A tyrosine just short of the C-terminus was the landmark of this site, an aromatic ring on a tail that met the binder along with the target's first strand and a neighbouring helix. The target was a glucosamine/galactosamine-6-phosphate isomerase domain-containing protein from Lachnospiraceae.

Target sequence: MRLIKVKDYNEMTDMLLQYFINQVTKKSDSVLSFTTGATTKRFLTRFAEVINTGLDISNCTFLNLDEYVGKRNMPYSVHSFMHTYLYNRINIKPKNIFGLDAQASDQDEELKRYELILQRHERDIQFLGLGTNGHIGANEPGTPFDSKLFIADSCISTMEATKKLFQLKDSEVPSQMYTMGFQEIMAAKCVILAASGISKAEAVKKVVEGDISEAIPASILKKHGNFIFIIDEAAGSLLKEREVFGSYN

Starting minibinder, 64 residues: MIVIYIDYEGMNAEEKEAAALFIVDVLRWFPDSEFRLRFRRNGDDDDDDDEFLELFQRVRRRLR

Folding the sequences together gives this model.
Amino acid sequence: MRLIKVKDYNEMTDMLLQYFINQVTKKSDSVLSFTTGATTKRFLTRFAEVINTGLDISNCTFLNLDEYVGKRNMPYSVHSFMHTYLYNRINIKPKNIFGLDAQASDQDEELKRYELILQRHERDIQFLGLGTNGHIGANEPGTPFDSKLFIADSCISTMEATKKLFQLKDSEVPSQMYTMGFQEIMAAKCVILAASGISKAEAVKKVVEGDISEAIPASILKKHGNFIFIIDEAAGSLLKEREVFGSYN
Amino acid sequence: MIVIYIDYEGMNAEEKEAAALFIVDVLRWFPDSEFRLRFRRNGDDDDDDDEFLELFQRVRRRLR
């Protein structure tokens, strides 16, 4: 695990941008998998700006981590979010954009369809947000670490976070998601986890300082050979720290 | 301020060099930022921390 703590949400976004820019620069046909949420919103808009100023993503493949089960084109839809903040903002389109269909008429066929896409397109970066309960994608606490692509039920805390983020009525809150399982997440060449704000501090502490446990889904990422965890000061506020060697310029 | 947490317990020499390269990359991307290294381990042997810092300085000089 490579843990970086920065001042705030904006500096976390700057750090994330450098990792993605560096990846595309090294490998012009990079496969980049994105997540949605408050943590990633500014990153996505800033990444679109970087693309529009000359970063060549025309040979890249862009993938979505998950998608809500339900009606298409909702404000909370991963499809809608990704198009609003990235895919519709870029002047040059990637070679491929792949995502899950929220309203697939046959859910088992949709799972098979996306599984084949993930097999054909080995991810260079899997981007993840950290849930307040430690979830990644829609892998809620207690999800087996051998899980593959599936339809997950959301915990109450996850549903309340979605309700707050998108200002939903109780009747509008989705309760299920298509998600990459731990096996697909861990198969990426690089995993980047981001967390911002005080509401993440307990989950950050449990991941960084705790044991690997299915009770803390993101804790499995510590077994990944190329795991980067980027946090701000508020999200890192509960970490136990040792005195360090001096400052470096 | 950028704080980089180092947990090299159980790492081999190749893994330690990869961790040092990671730090060098961050330094290159943010040359105007102040940096601190924090050690995240259950051990209390400061000599291992000094050995890692020496490795990091060698990697940094090699890639300048």
């Amino acid at each position: 695990m490579r843990l970086i703590k920065v001042k705030d949400y904006n500096e976390m976004t700057d750090m994330l941008l450098q990792y993605f820019i560096n990846q595309v620069t090294k490998k012009s046909d990079s496969v980049l998998s994105f997540t949605t949420g408050a943590t990633t919103k500014r990153f996505l808009t800033r990444f679109a700006e970087v693309i529009n100023t000359g970063l060549d993503i025309s040979n890249c493949t862009f993938l979505n981590l998950d998608e809500y089960v339900g009606k298409r084109n909702m404000p909370y839809s991963v499809h809608s979010f990704m198009h609003t903040y990235l895919y519709n903002r870029i002047n040059i389109k990637p070679k491929n954009i792949f995502g899950l269909d929220a309203q697939a008429s046959d859910q088992d066929e949709e799972l098979k369809r996306y599984e084949l896409i993930l097999q054909r397109h080995e991810r260079d970066i899997q981007f993840l947000g950290l849930g307040t309960n430690g979830h990644i994608g829609a892998n809620e606490p207690g999800t087996p670490f051998d899980s593959k692509l599936f339809i997950a039920d959301s915990c109450i805390s996850t549903m309340e976070a979605t309700k707050k983020l998108f200002q939903l009525k109780d009747s509008e809150v989705p309760s299920q998601m298509y998600t990459m399982g731990f096996q697909e997440i861990m198969a990426a060449k690089c995993v980047i986890l981001a967390a911002s704000g005080i509401s993440k501090a307990e989950a950050v502490k449990k991941v960084v300082e705790g044991d690997i446990s299915e009770a803390i889904p993101a804790s499995i990422l510590k077994k990944h050979g190329n795991f980067i965890f980027i946090i701000d000061e508020a999200a890192g506020s509960l970490l136990k720290e040792r005195e360090v060697f001096g400052s470096y310029n | 301020m950028i704080v980089i947490y180092i947990d090299y317990e159980g790492m081999n020499a190749e893994e330690k060099e990869a961790a040092a390269l990671f730090i060098v990359d961050v330094l290159r991307w943010f040359p105007d930022s102040e940096f601190r290294l924090r050690f995240r381990r259950n051990g209390d042997d400061d000599d291992d921390d000094d050995e890692f810092l020496e490795l990091f300085q060698r990697v940094r000089r090699r890639l300048r």

All structures and outcomes here were computed, not measured, so the effects are plausible but unverified.

Initially, the binder's first strand paired with target Leu3 and Lys5. Binder Phe22, Val26, Trp29 and Phe30 faced the target helix, while the binder's second strand met the landmark, Tyr248. Each mutant was made from the best design so far, the incumbent, and its substitutions were carried forward only if it did better.

Once F30L+L37K+Q57R was made, the predicted interaction was severely undermined. Binder Phe30 had rested against target Asp14, Met15 and Gln18, and binder Leu37 against Tyr248, which Gln57 only grazed. The mutant could not be placed reliably, so its contacts were unknown, but shrinking one hydrophobic side chain and charging another may have disturbed both patches.

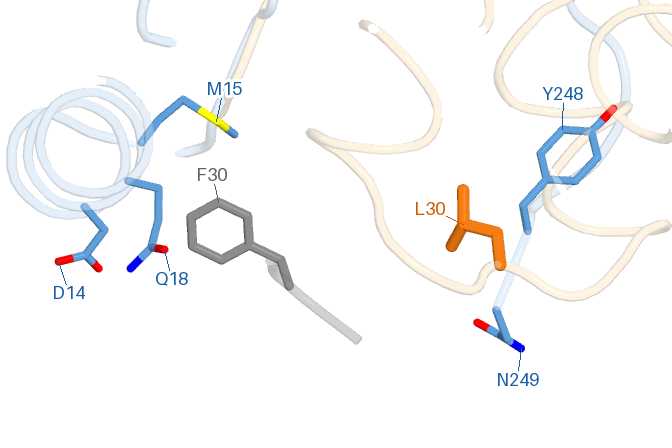
F30L laid onto the earlier pose, with the old side chain gray, the new one orange, and target Asp14, Met15, Gln18, Tyr248 and Asn249 blue. Dashes in these pictures mark polar contacts in a single prediction; the text counts only contacts that most of the models share.

With I2K+W29Y+L53V in place, predicted binding fell. Binder Trp29 had spanned target Gln18, Tyr19 and Asn22, whereas the smaller tyrosine missed Tyr19. Binder Lys2 gave up target Met15 for Val6 and a salt bridge to Glu11, and Val53 met target Phe245 instead of Tyr248. Poorer coverage of the target helix probably outweighed the new ion pair.

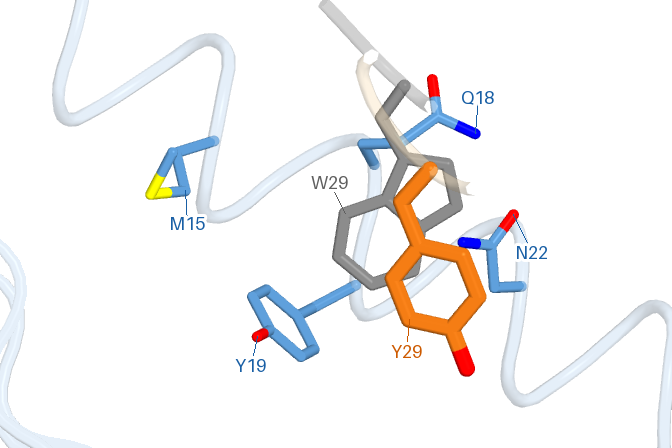
W29Y beside target Met15, Gln18, Tyr19 and Asn22.

The story with F30D+R40H+Q57Y was that it was predicted to bind far worse, and no trustworthy pose emerged. Binder Arg40 and Gln57 had scarcely reached the target, so I suspected Asp30, which put a carboxylate where a ring had lain against target Met15 and the acidic Asp14.

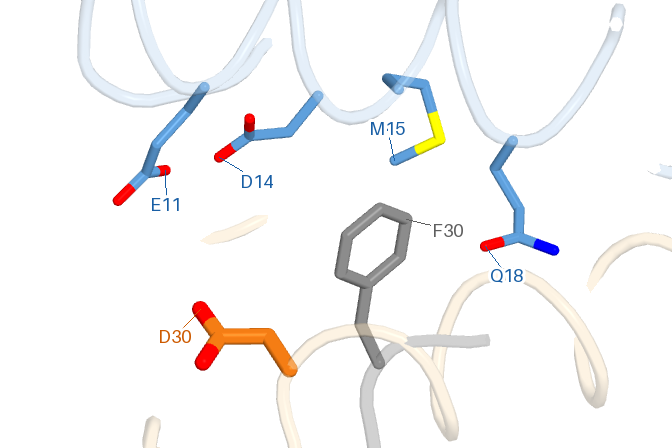
F30D with target Glu11, Asp14, Met15 and Gln18.

Set against the incumbent, R40L+D50E roughly matched it in the predictions. Binder Leu40 settled against target Val208, a reasonable hydrophobic pairing, while position 50 stayed out of contact. Binder Tyr5 and Leu53, however, lost target Glu241 and Tyr248 respectively, perhaps cancelling any gain.

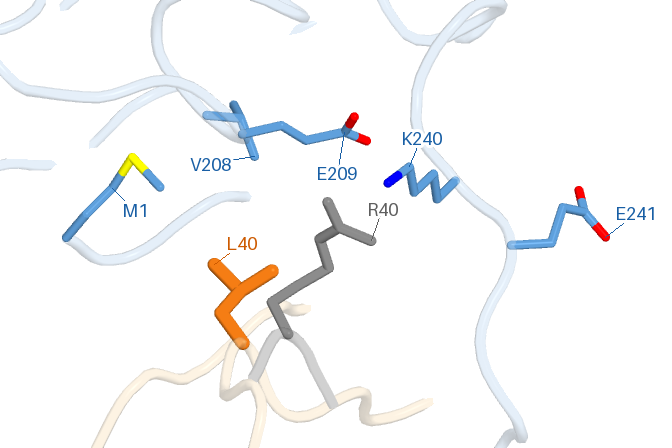
R40L near target Met1, Val208, Glu209 and Glu241.

With F22D+W29I in place, the binder was predicted to underperform the incumbent. Phe22, on its first helix, had bridged target Arg2, Ile4 and Tyr19; aspartate formed a salt bridge with Arg2 but relinquished Ile4. Binder Ile29 reached target Asp14 and Gln18, leaving Tyr19 and Asn22. This surface appeared to prefer broad rings.

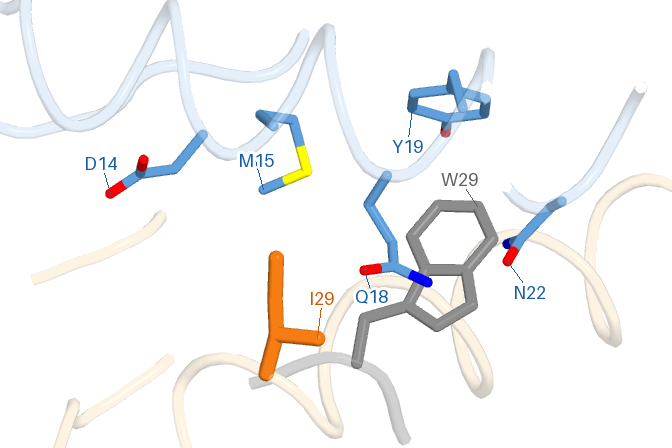
W29I alongside target Asp14, Gln18, Tyr19 and Asn22.

Once V3T+M11Y+F35Y was made, the modelled interaction was strengthened, and this mutant became the incumbent. Binder Thr3, β-branched like valine and suited to a strand, kept the pairing with target Lys5. In the binder's loop, Tyr11 brushed target Met1, while Tyr35 actually lost its predecessor's hold on Tyr248. Those contacts hardly explained the gain, which may have come from new packing elsewhere: binder Ile2, Phe22 and Arg38 against target Val6, Ile228 and Phe245 respectively.

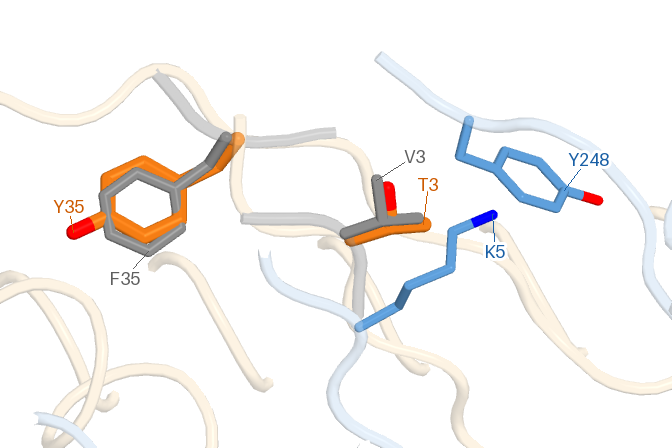
V3T+F35Y with target Lys5 and Tyr248.

With T3V+W29F in place, computed binding dropped. Both new side chains kept their predecessors' partners, but binder Ile2, Val26 and Arg38 lost target Val6, Met15 and Phe245 respectively. Either the reversion to valine or the smaller ring could have loosened the fit.

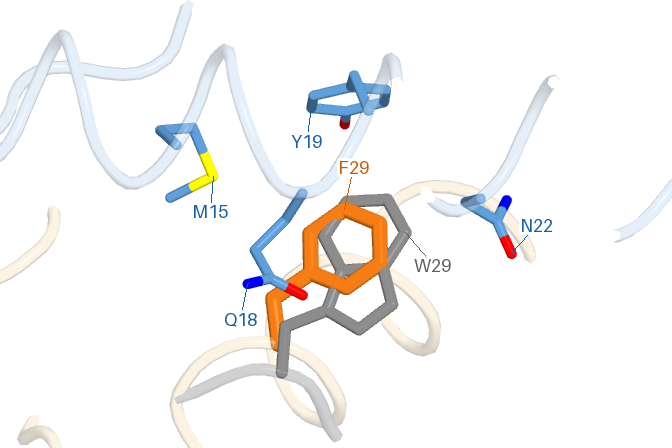
W29F beside target Met15, Gln18, Tyr19 and Asn22.

As for F30G+R40H+L53S, it was expected to bind worse. In the incumbent, binder Phe30 had covered the target helix, Leu53 had touched Tyr248, and Arg40 had hydrogen-bonded to the backbone of target Val208 while lying against Val244 and Phe245. None of the replacements held a stable contact, and the binder shifted, losing side-chain contacts with target Lys5. The cost could not be assigned to one substitution.

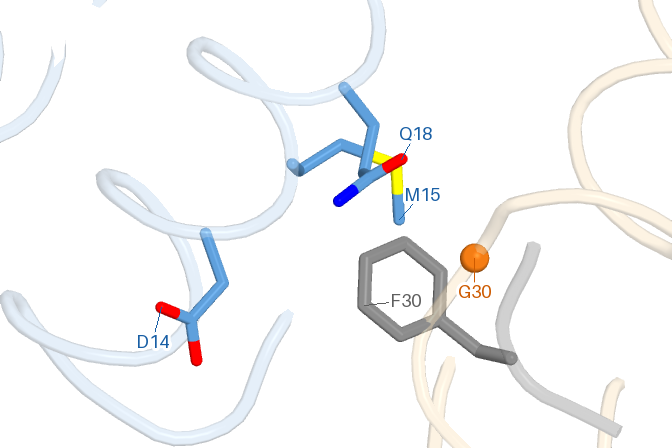
F30G with target Asp14, Met15 and Gln18.

Compared with the incumbent, F30L+R36E+R38P fell far short in prediction and yielded no dependable pose. Binder Arg36 had been peripheral, but Arg38 had formed a salt bridge with target Glu241 and lain along Phe245 to Ser247. Proline lacks both that charge and a backbone amide hydrogen, so it may have disrupted the second strand, compounding the loss of the Phe30 ring.

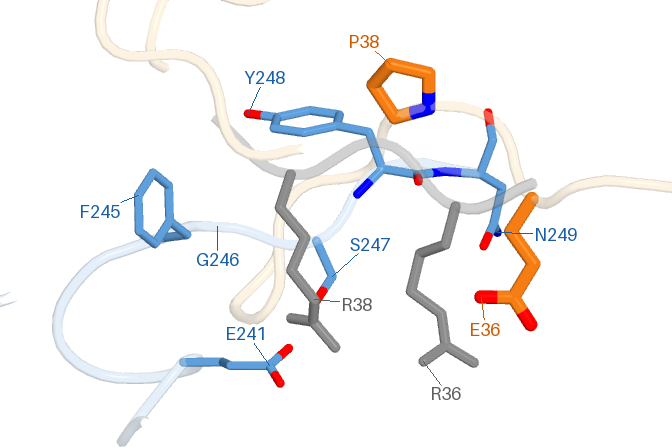
R36E+R38P laid onto the earlier pose, with target Glu241 and Phe245 through Asn249.

With Y5I+R38I+R41K in place, the binder about equalled the incumbent in the model. Its Ile5 preserved the backbone pairing with target Leu3 but lost the tyrosine's hydrogen bonds to Lys5 and Glu241. Binder Ile38 traded the salt bridge for packing against target Arg242 and Val244, and Lys41 let go of the tail. The pose shifted, and new contacts with target Met1 and Arg2 possibly compensated.

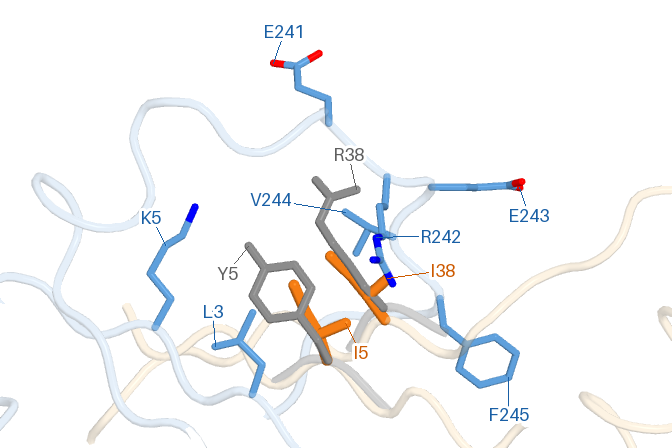
Y5I+R38I with target Leu3, Lys5 and Glu241 through Phe245.

Once W29V+R40W was made, the predicted interaction was greatly weakened. Binder Val29 touched target Met15 and Gln18 but no longer Tyr19 or Asn22. Binder Trp40 lay against target Met1, Val208 and Arg242, without arginine's hydrogen bond, and Ile2 lost its packing. Added bulk on the second strand apparently could not make up for these losses.

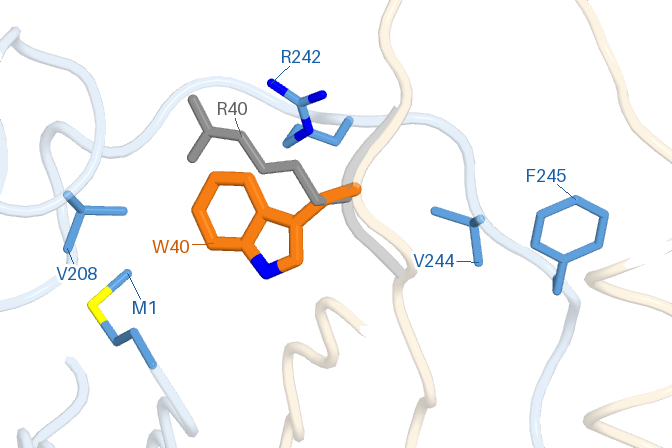
R40W among target Met1, Val208, Arg242, Val244 and Phe245.

With V26H+L37W+F39Q in place, predicted binding fell steeply. Binder His26 added target Ile4 and a hydrogen bond to Tyr19, and Trp37 spread along target Gly246 to Tyr248. Binder Gln39, though, lost phenylalanine's backbone bond to Gly246 and its packing against Tyr248. Burying a polar histidine beside target Met15, or rearranging the strand's pairing with the tail, may have cost more than the new contacts repaid.

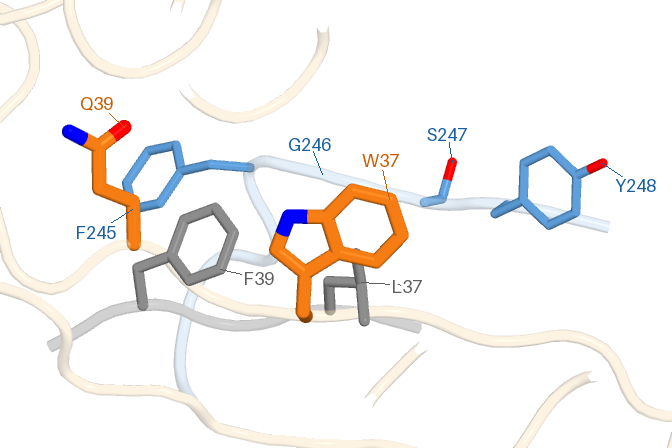
L37W+F39Q along target Phe245 through Tyr248.

The upshot of Y5I+L27M was better predicted binding, and it became the incumbent. Binder Ile5 again kept the pairing with target Leu3 while shedding tyrosine's polar contacts. On the first helix, the longer, flexible Met27 reached target Tyr248, which leucine had not. The binder shifted, bringing its Ile6 and Ala19 against target Arg2 and letting Tyr11 hydrogen-bond to the Met1 backbone. Y5I had already appeared in a neutral mutant, making Met27 a tempting explanation, but neither was tested alone.

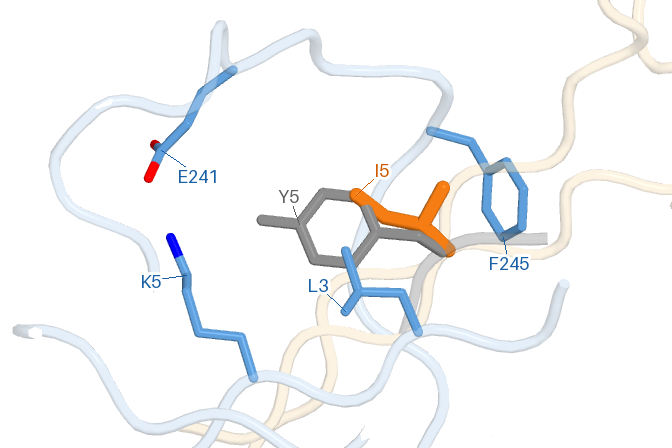
Y5I with target Leu3, Lys5, Glu241 and Phe245.

Against the new incumbent, E34K+D47P stood about level in prediction. Both sat in binder loops: position 34 went from grazing target Asn249 to grazing Tyr248, and position 47 made no lasting contact either way, so there was probably little to gain or lose.

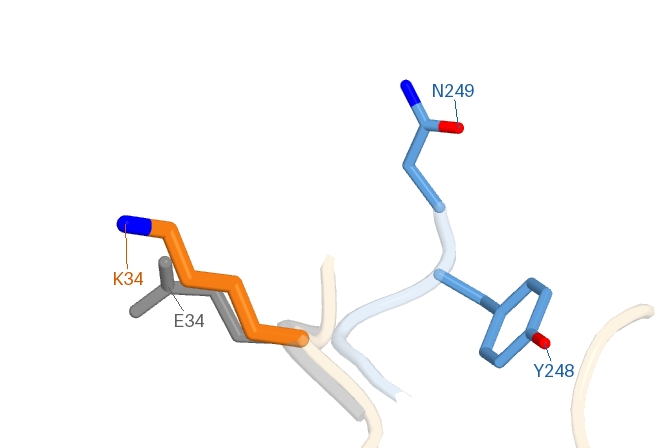
E34K near target Tyr248 and Asn249.

With A18S+R36E+L53W in place, the binder was computed to match the incumbent approximately. All three positions had been marginal. Now its Ser18 hydrogen-bonded to target Arg2, Trp53 leaned on target Phe245 and Gly246, and Glu36 touched target Val244. Repulsion between Glu36 and the nearby target Glu241 may have offset these additions.

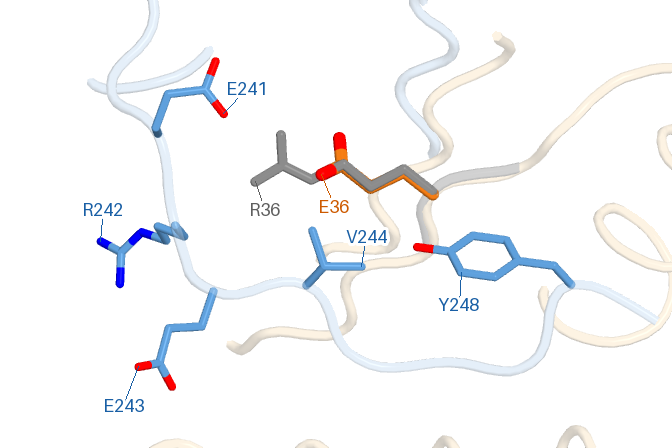
R36E beside target Glu241 through Val244, and Tyr248.

Once R36E+D47P+D48L was made, the modelled interaction was badly undermined. None of these binder positions had held the target; now Glu36 met target Val244, Leu48 met target Phe245, and Pro47 stayed clear. Binder Arg40 also came close to the like-charged target Arg242. R36E and D47P had each been tolerated in other company, so suspicion fell on D48L or the combination, though the contacts did not explain so large a drop.

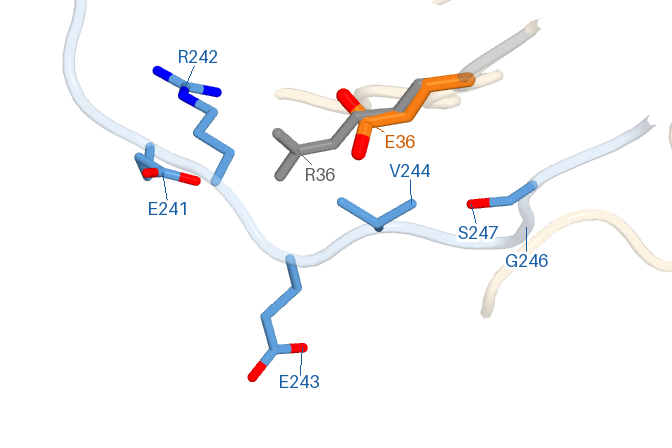
R36E with target Glu241 through Val244, Gly246 and Ser247.

The best design overall carried V3T+Y5I+M11Y+L27M+F35Y. It was predicted to bind far better than the starting design, with a confidently modelled interface.

Final sequence: MITIIIDYEGYNAEEKEAAALFIVDVMRWFPDSEYRLRFRRNGDDDDDDDEFLELFQRVRRRLR

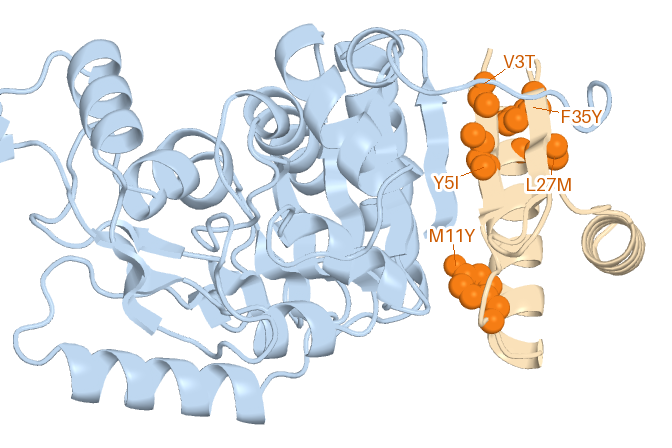
The final complex, with the target pale blue, the binder pale orange and side chains that differ from the start as orange spheres.

For this target, the predictions favored a binder strand paired with target Met1, Leu3 and Lys5, here through Asp7, Ile5 and Thr3, with compact β-branched side chains sufficient at positions 3 and 5. They also favored a broad hydrophobic face over the target helix: binder Phe22, Trp29 and Phe30 around a small, nonpolar Val26. Every mutant that altered this face fared worse, although always alongside other substitutions. At the tail, the best design met target Tyr248 with the hydrophobic Met27, Leu37 and Phe56, while contacts around target Glu241 seemed more negotiable.

The predictions argued against shrinking binder positions 29 and 30 and, more tentatively, against polar residues at 22 and 26 or proline in the second strand. New salt bridges and extra peripheral packing did not appear to repay the loss of aromatic cover on the target helix.